User: What surface does the binder cover on this NlpC/P60 domain-containing protein from Streptosporangiaceae? Here are the sequences.

Target: MALMAEASATMKPTKSALQQAKAKRAIEVARNQLGDPYVWGATGPGAFDCSGLVQFAWRKAGVALPRTTWSMLSAVKKKVSLSHLEPGDLIFTDSGGHVGMYLGHDKVIAAPHTGAVVRIDSLSGYWSSSFVAAVRPGV

Starting minibinder: MTEDEKDEAPMRIARKYRDLLKAGKISRKEAVRLAREALKREYPELYAELERKGLIKAVFYHLSQ

This is the structural model for those sequences.
């Protein structure tokens, strides 16, 4: 009994490790979209709006997110402060109408607006000064 | 109202007024105002929920840009 339970625990990753693995995968998927055009309403592949990009990336990591920023804010229960961001966290700005994904190391990937492409910005600046909320998918 | 409809209905409304804006038939301020009024009229319970959560501006952010 105890040996089987202990072996089972050592063979399974922790919930934190599973979430971190999913976040790493979502980040890899999002980085592969660098340079893709922003198109309002687009969910990929090849073009994205802001929520479409993060939805696409997390879906590839095995986590279904709702389509819109306002539904993501309601549905993802793990809330995160600006000072406790971890890679994969979703950052919301502009009254909750805009979203990007934290990559770690002061970097945020997003599909920003019409006329732009998927790109990486510094967390310092717009993303921190316009911060409304952050959430952690995959928990 | 399904969770999918809670996303799809505001997006459809926003797209309608974005199309009028792109056609030059209304201004951006009018597009945002009319879209908000349409959401409130057509989906009053959803509108009240979004208003209580402080998310009405989020719904129409991209139209306001």
């Amino acid at each position: 009994m105890a040996l089987m339970a202990e072996a089972s625990a050592t063979m399974k990753p922790t919930k934190s490790a599973l979430q971190q693995a999913k976040a790493k995968r979502a980040i890899e998927v999002a980085r592969n979209q660098l340079g893709d055009p922003y198109v309002w309403g687009a969910t990929g592949p090849g073009a994205f709006d802001c929520s479409g990009l993060v939805q696409f990336a997390w879906r590839k990591a095995g986590v279904a997110l709702p389509r819109t920023t306002w539904s993501m804010l309601s549905a993802v229960k793990k809330k995160v402060s600006l000072s406790h961001l971890e890679p994969g966290d979703l950052i919301f700005t502009d009254s909750g109408g805009h979203v990007g994904m934290y990559l770690g190391h002061d970097k945020v990937i997003a599909a920003p607006h019409t006329g732009a492409v998927v790109r990486i910005d510094s967390l310092s600046g717009y993303w921190s000064s316009s911060f409304v909320a952050a959430v952690r998918p995959g928990v | 109202m399904t969770e999918d409809e809670k996303d799809e209905a505001p997006m459809r409304i926003a797209r309608k007024y974005r199309d009028l804006l792109k056609a030059g038939k209304i201004s951006r301020k009018e597009a945002v105002r009319l879209a908000r009024e349409a959401l409130k009229r057509e989906y009053p319970e959803l509108y009240a929920e979004l208003e209580r959560k402080g998310l009405i501006k989020a719904v129409f952010y991209h139209l306001s840009q």

Reply: It covers a helical stretch of the target around Trp70, loops bearing Trp40, Arg67 and Asp94, and a strand at Gly97 and His98. All structures and binding outcomes here are computed predictions, not measurements. Each candidate makes changes to the binder's template, the best design so far, and is compared with it.

User: What does V59I do?

Reply: V59I is predicted to bind far more weakly. Val59, in the binder's fourth helix, rests against target Trp70, and isoleucine leaves no reliable binding pose. The spot may be too tight for an extra carbon.

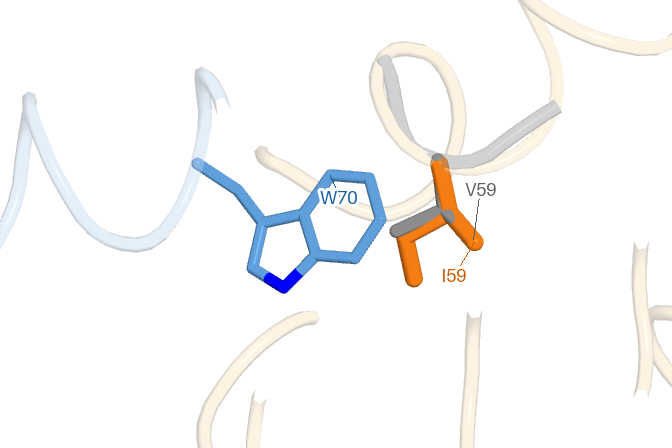
V59I beside target Trp70, with the old side chain gray, the new one orange and target residues blue. These views use one predicted model apiece and draw its polar contacts as dashes; some don't hold up in repeat predictions, and the text doesn't count them.

User: And P10T+L34R?

Reply: The modelled interface improves greatly, and this becomes the template. In the first helix, Pro10 only lies against target Trp70, whereas Thr10 also hydrogen-bonds to it. Binder Lys6 reaches that ring too, while Met11 and the His62 backbone engage target Trp40, though a few contacts elsewhere lapse. Position 34 stays off the interface, so threonine is the likelier cause, but neither change is tested alone.

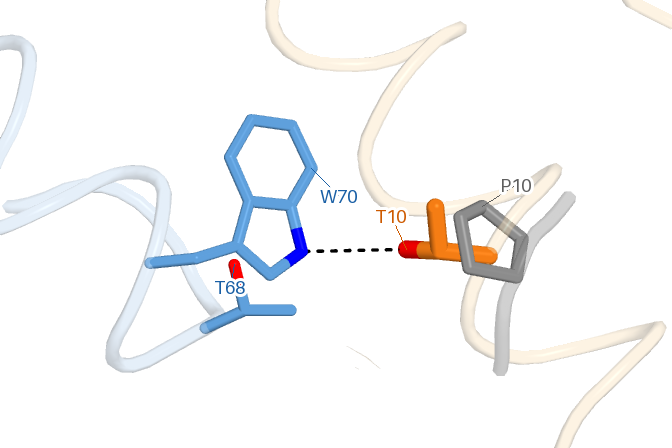
P10T with target Thr68 and Trp70.

User: What about D7Y+T10Q+A14Y+A58W?

Reply: This is predicted to destabilize the complex severely, leaving no credible pose. It removes binder Asp7's hydrogen bonds to target Arg67, Thr68 and Ser71, replaces Thr10, and puts large rings where alanines meet target Trp40 and Gly96. Any of these could be responsible.

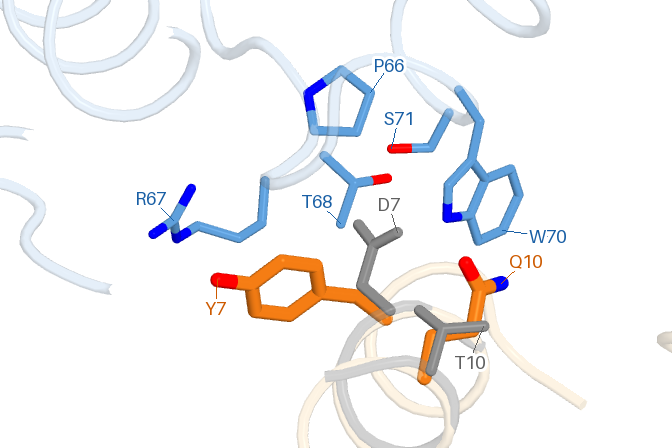
D7Y and T10Q laid onto the template's pose, near target Arg67, Thr68, Trp70 and Ser71.

User: How does A58Q fare?

Reply: Predicted binding is much weaker. Ala58, in the fourth helix, sits against target Gly96, and with glutamine the binder finds no dependable placement. So close an approach to the target's backbone probably needs a small side chain.

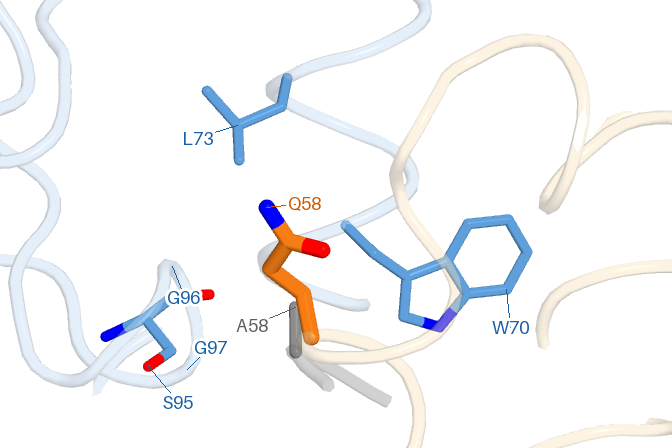
A58Q among target Trp70, Leu73, Ser95 and Gly96.

User: And R15N?

Reply: The modelled interface deteriorates. Arg15, in the first helix, lies against target Trp40. Asparagine hydrogen-bonds to that residue instead, but binder Met11 and Ala14 lose touch with it, as does the His62 backbone. A long side chain seems to suit this broad ring better than a short polar one.

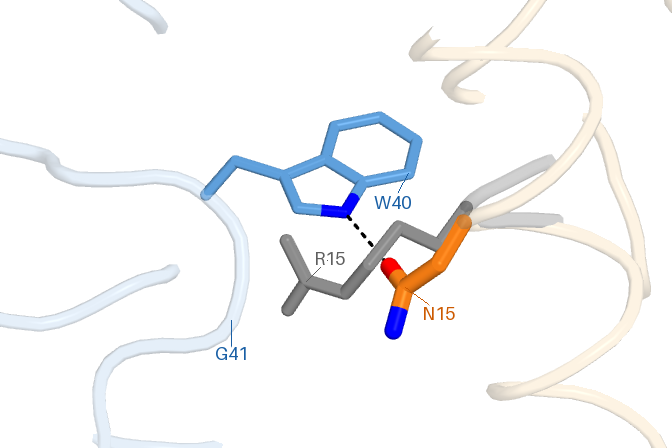
R15N near target Trp40 and Gly41.

User: What happens with R18Y+K57S?

Reply: The pair is predicted to bind far more weakly. Tyr18 touches target Trp40 as arginine does, and position 57 only grazes target Ser95 either way. Binder Met11 and the His62 backbone lose their hold on Trp40, which may contribute, but the two changes cannot be separated.

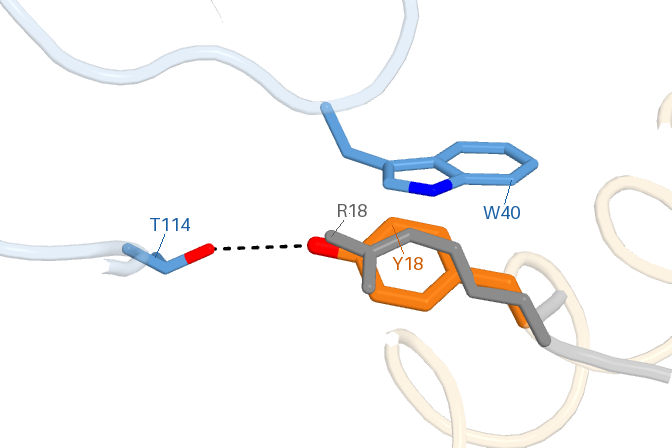
R18Y near target Trp40 and Thr114.

User: And A14I+L50E+K57A+Y61L?

Reply: The modelled interface deteriorates sharply, with no trustworthy pose. Ala14 grows beside target Trp40, Leu50 becomes charged against target Trp70, and Tyr61 loses the ring that meets target Asp94 and Ser95. Crowding or a poorly placed charge is plausible, though no culprit is isolated.

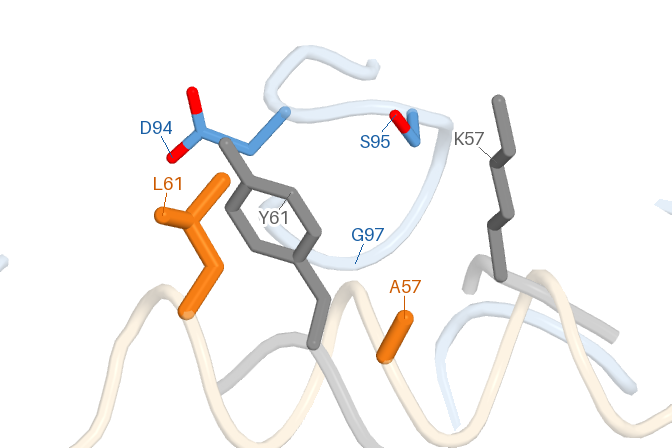
Y61L and K57A laid onto the template's pose, by target Asp94, Ser95 and Gly97.

User: What about A14M+L55M?

Reply: These are predicted to destabilize the complex. Both methionines keep the old partners: target Trp40 for position 14, and Trp70 and Leu73 for position 55. However, binder Lys6 leaves Trp70, and the His62 backbone bond to Trp40 disappears despite new hydrogen bonds elsewhere. The longer chains may shift how the binder sits.

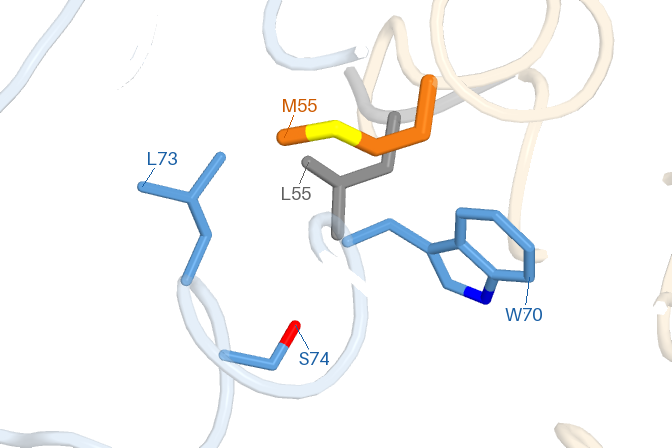
L55M with target Trp70, Leu73 and Ser74.

User: And T10K+R18K+L50Q+Y61K?

Reply: Predicted binding falls steeply, and no convincing pose emerges. Binder Thr10 and Leu50, both on target Trp70, give way to long polar side chains, while the contacts at 18 and 61 are altered too. Losing the snug cover over Trp70 is one possible reason.

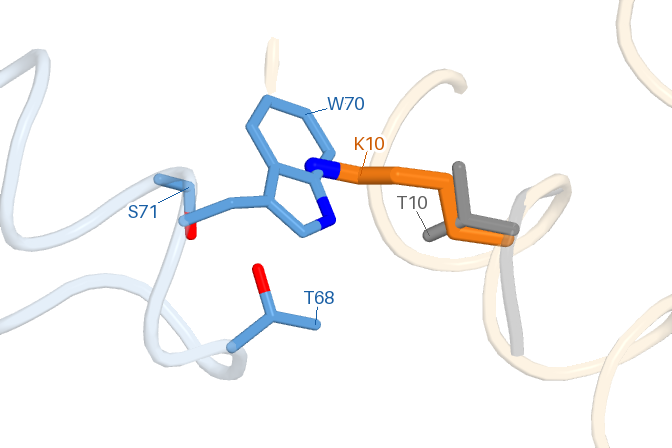
T10K laid onto the template's pose, beside target Thr68, Trp70 and Ser71.

User: How about T10V+R15Y+H62R+Q65L?

Reply: This candidate is predicted to bind much more weakly. Val10 touches target Trp70 but lacks threonine's hydrogen bond, Tyr15 stays on target Trp40, and Leu65 keeps the backbone bonds to target Thr114. Arg62 gains a salt bridge to target Asp94 and hydrogen bonds to His98 and Pro112. Attractive new contacts evidently do not guarantee a better prediction.

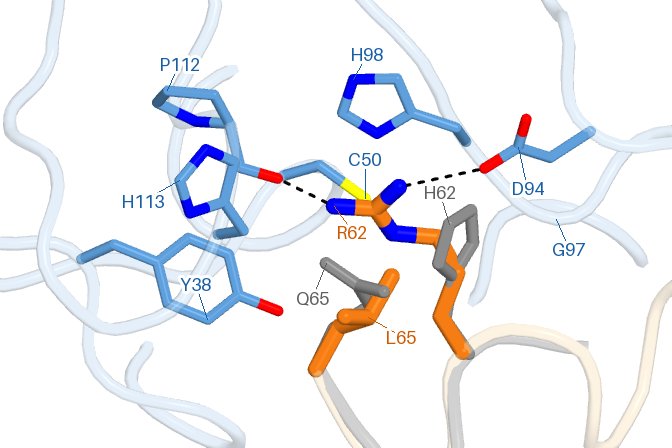
H62R and Q65L near target Tyr38, Asp94, His98 and Pro112.

User: What does L50I do?

Reply: L50I is predicted to stabilize the complex and is carried forward. This third-helix position still meets target Trp70, and now binder Leu46 does too, while Lys53 nestles against target Ser74. Branching nearer the backbone may let the helix settle more snugly.

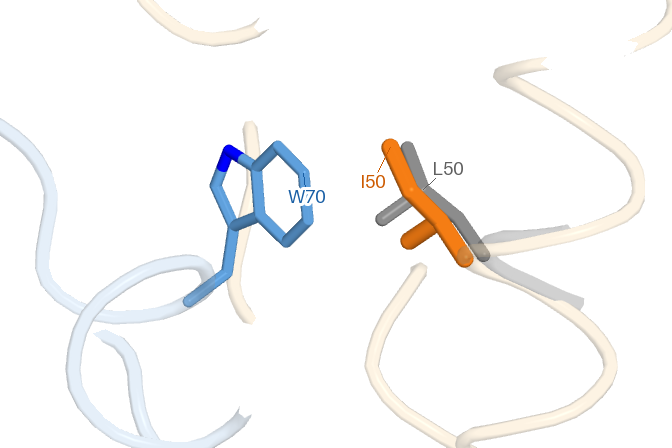
L50I against target Trp70.

User: And R18M?

Reply: The complex is predicted to weaken. Arg18, in the first helix, reaches target Trp40, but methionine makes no lasting contact. Hydrogen bonds from binder Thr10 to Trp70 and from the His62 backbone to Trp40 also vanish. Arginine's reach and flat, charged tip probably suit the aromatic ring.

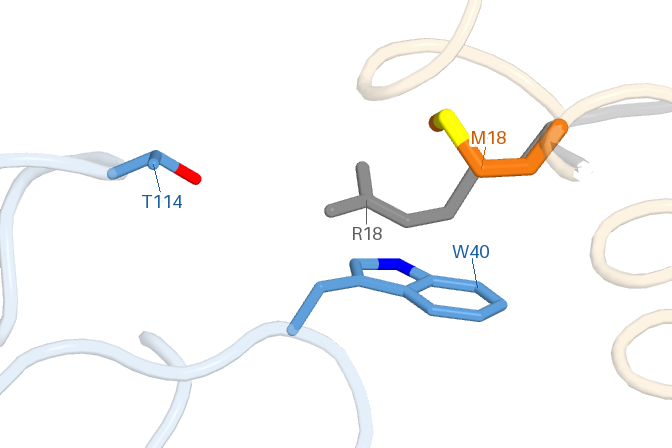
R18M near target Trp40 and Thr114.

User: What about D7G+T10V+L55M+V59I?

Reply: The modelled interface deteriorates badly, and the pose becomes unreliable. Gly7 and Val10 cannot make the side-chain hydrogen bonds of the residues they replace, and positions 55 and 59 change shape against target Trp70. V59I is very damaging alone in an earlier template, so it might suffice.

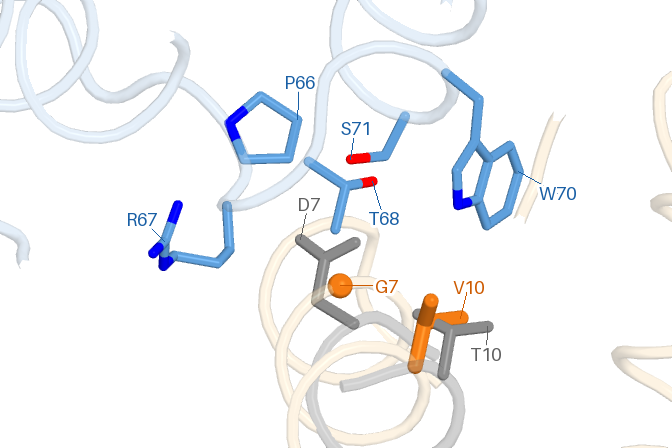
D7G and T10V near target Arg67, Thr68, Trp70 and Ser71.

User: And Y61F?

Reply: Predicted binding is essentially unchanged, so the template stays. In the fourth helix, phenylalanine meets target Asp94 and Ser95 just as tyrosine does, suggesting the hydroxyl adds little.

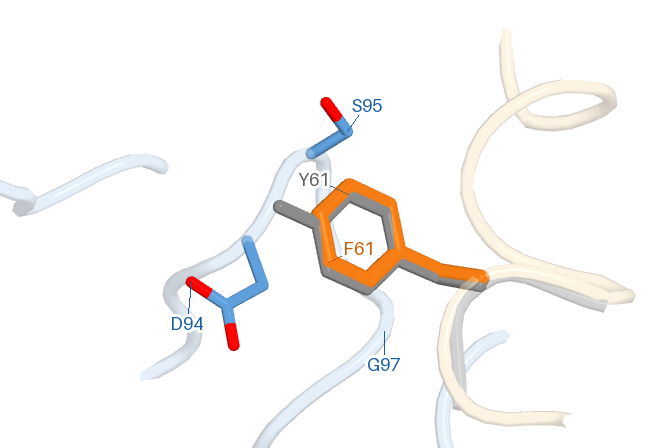
Y61F beside target Asp94 and Ser95.

User: How does E8D+E51K+Y61F+Q65A fare?

Reply: It is predicted to bind more tightly and becomes the template. Binder positions 8 and 51 have no stable target contact, Phe61 keeps its partners, and the terminal Ala65 retains glutamine's contact with target Tyr38 and backbone bond to Thr114. Y61F alone is neutral, and the contacts do not explain the gain.

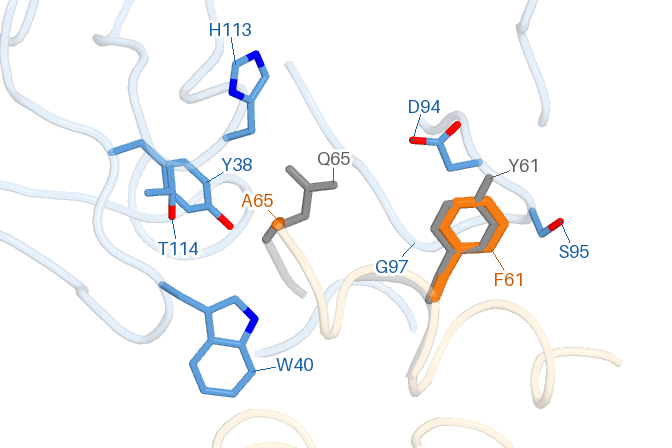
Q65A and Y61F near target Tyr38, Asp94, Ser95 and Thr114.

User: What happens with M11G?

Reply: M11G is predicted to destabilize the complex greatly. Met11 spans target Trp40, Arg67 and Thr68, and without it no clear pose remains. Glycine removes that bridge and may also loosen the first helix.

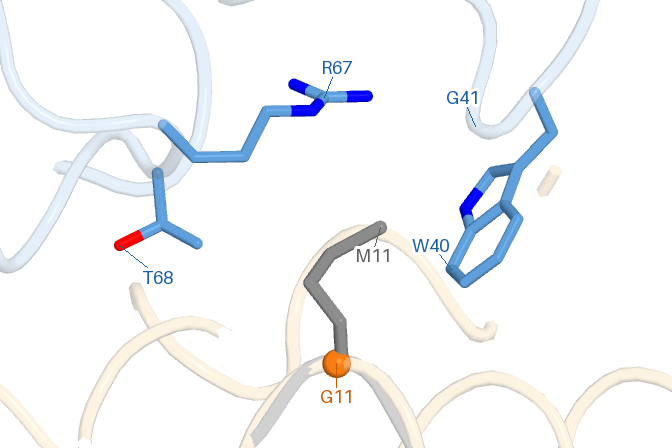
M11G laid onto the template's pose, by target Trp40, Arg67 and Thr68.

User: And R15Q+R18K?

Reply: Modelled binding is far weaker. Both new side chains still touch target Trp40, but binder His62 loses its hydrogen bonds to Trp40 and Asp94. Neither has arginine's flat guanidinium group, so mere contact with the ring appears insufficient.

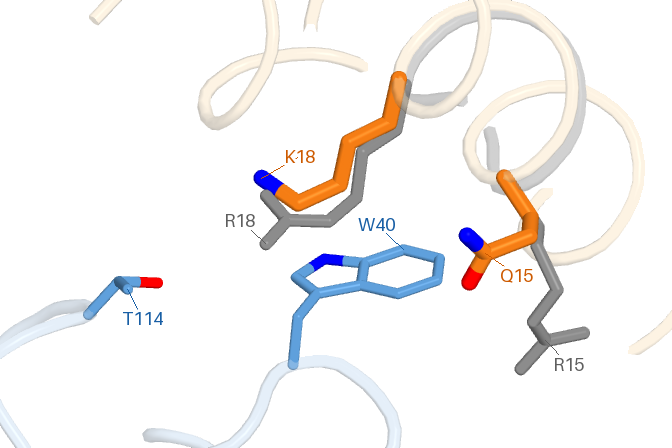
R15Q and R18K near target Trp40 and Thr114.

User: What about V59A?

Reply: The modelled interface deteriorates. Ala59 still touches target Trp70, and binder Ala58 now joins it, but alanine offers less nonpolar surface. With isoleucine also unfavorable, valine seems to be the size that fits.

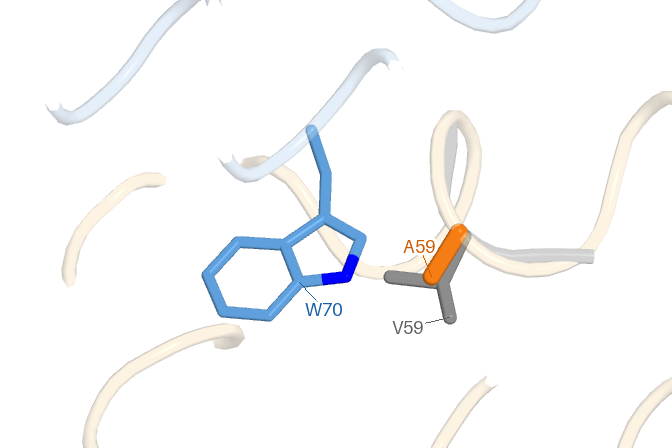
V59A against target Trp70.

User: And H62N+A65N?

Reply: The prediction holds about level, and the template is kept. In the binder's tail, Asn62 gives up histidine's contacts with target Asp94, Gly97 and His98 but preserves the backbone bond to Trp40. Asn65 trades target Tyr38 for His113 and stays bonded to Thr114. The backbone may matter more here than the side chains.

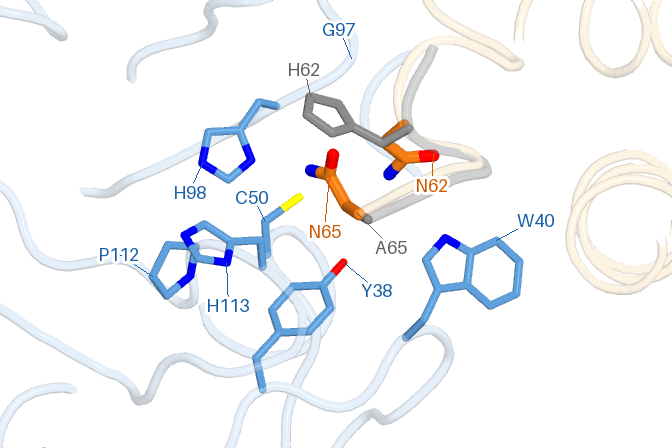
H62N and A65N near target Tyr38, Trp40, His98 and His113.

User: Which design is best overall?

Reply: The one carrying E8D+P10T+L34R+L50I+E51K+Y61F+Q65A. It has a confidently modelled interface and is predicted to bind far more tightly than the start.

Final sequence: MTEDEKDDATMRIARKYRDLLKAGKISRKEAVRRAREALKREYPELYAEIKRKGLIKAVFFHLSA

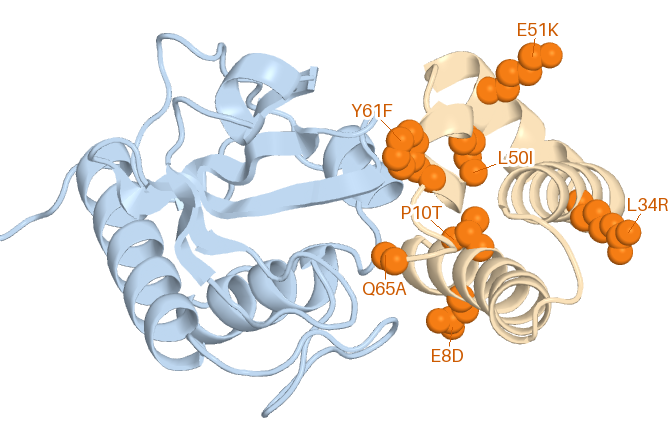
The final complex, with the target pale blue, the binder pale orange and side chains that differ from the start as orange spheres.

User: So what does this target want from a binder?

Reply: The predictions favor close cover of its two tryptophans. Around target Trp70, they favor a hydrogen-bonding threonine at binder position 10 and fitted nonpolar side chains: Ile50, Leu55 and Val59. At target Trp40, they favor arginines at 15 and 18, a small Ala14, and Met11 bridging to the target's Arg67 loop. Binder Asp7 hydrogen-bonds to that same loop, though it is never changed alone.

Binder position 58 is best kept small against target Gly96, while 61 accepts tyrosine or phenylalanine. The tail tolerates some substitutions, with its backbone bonds to target Trp40 and Thr114 intact. The predictions argue against added bulk at 58 or 59, trimming 11 or 59, and replacing either arginine, even when the substitute offers a new hydrogen bond.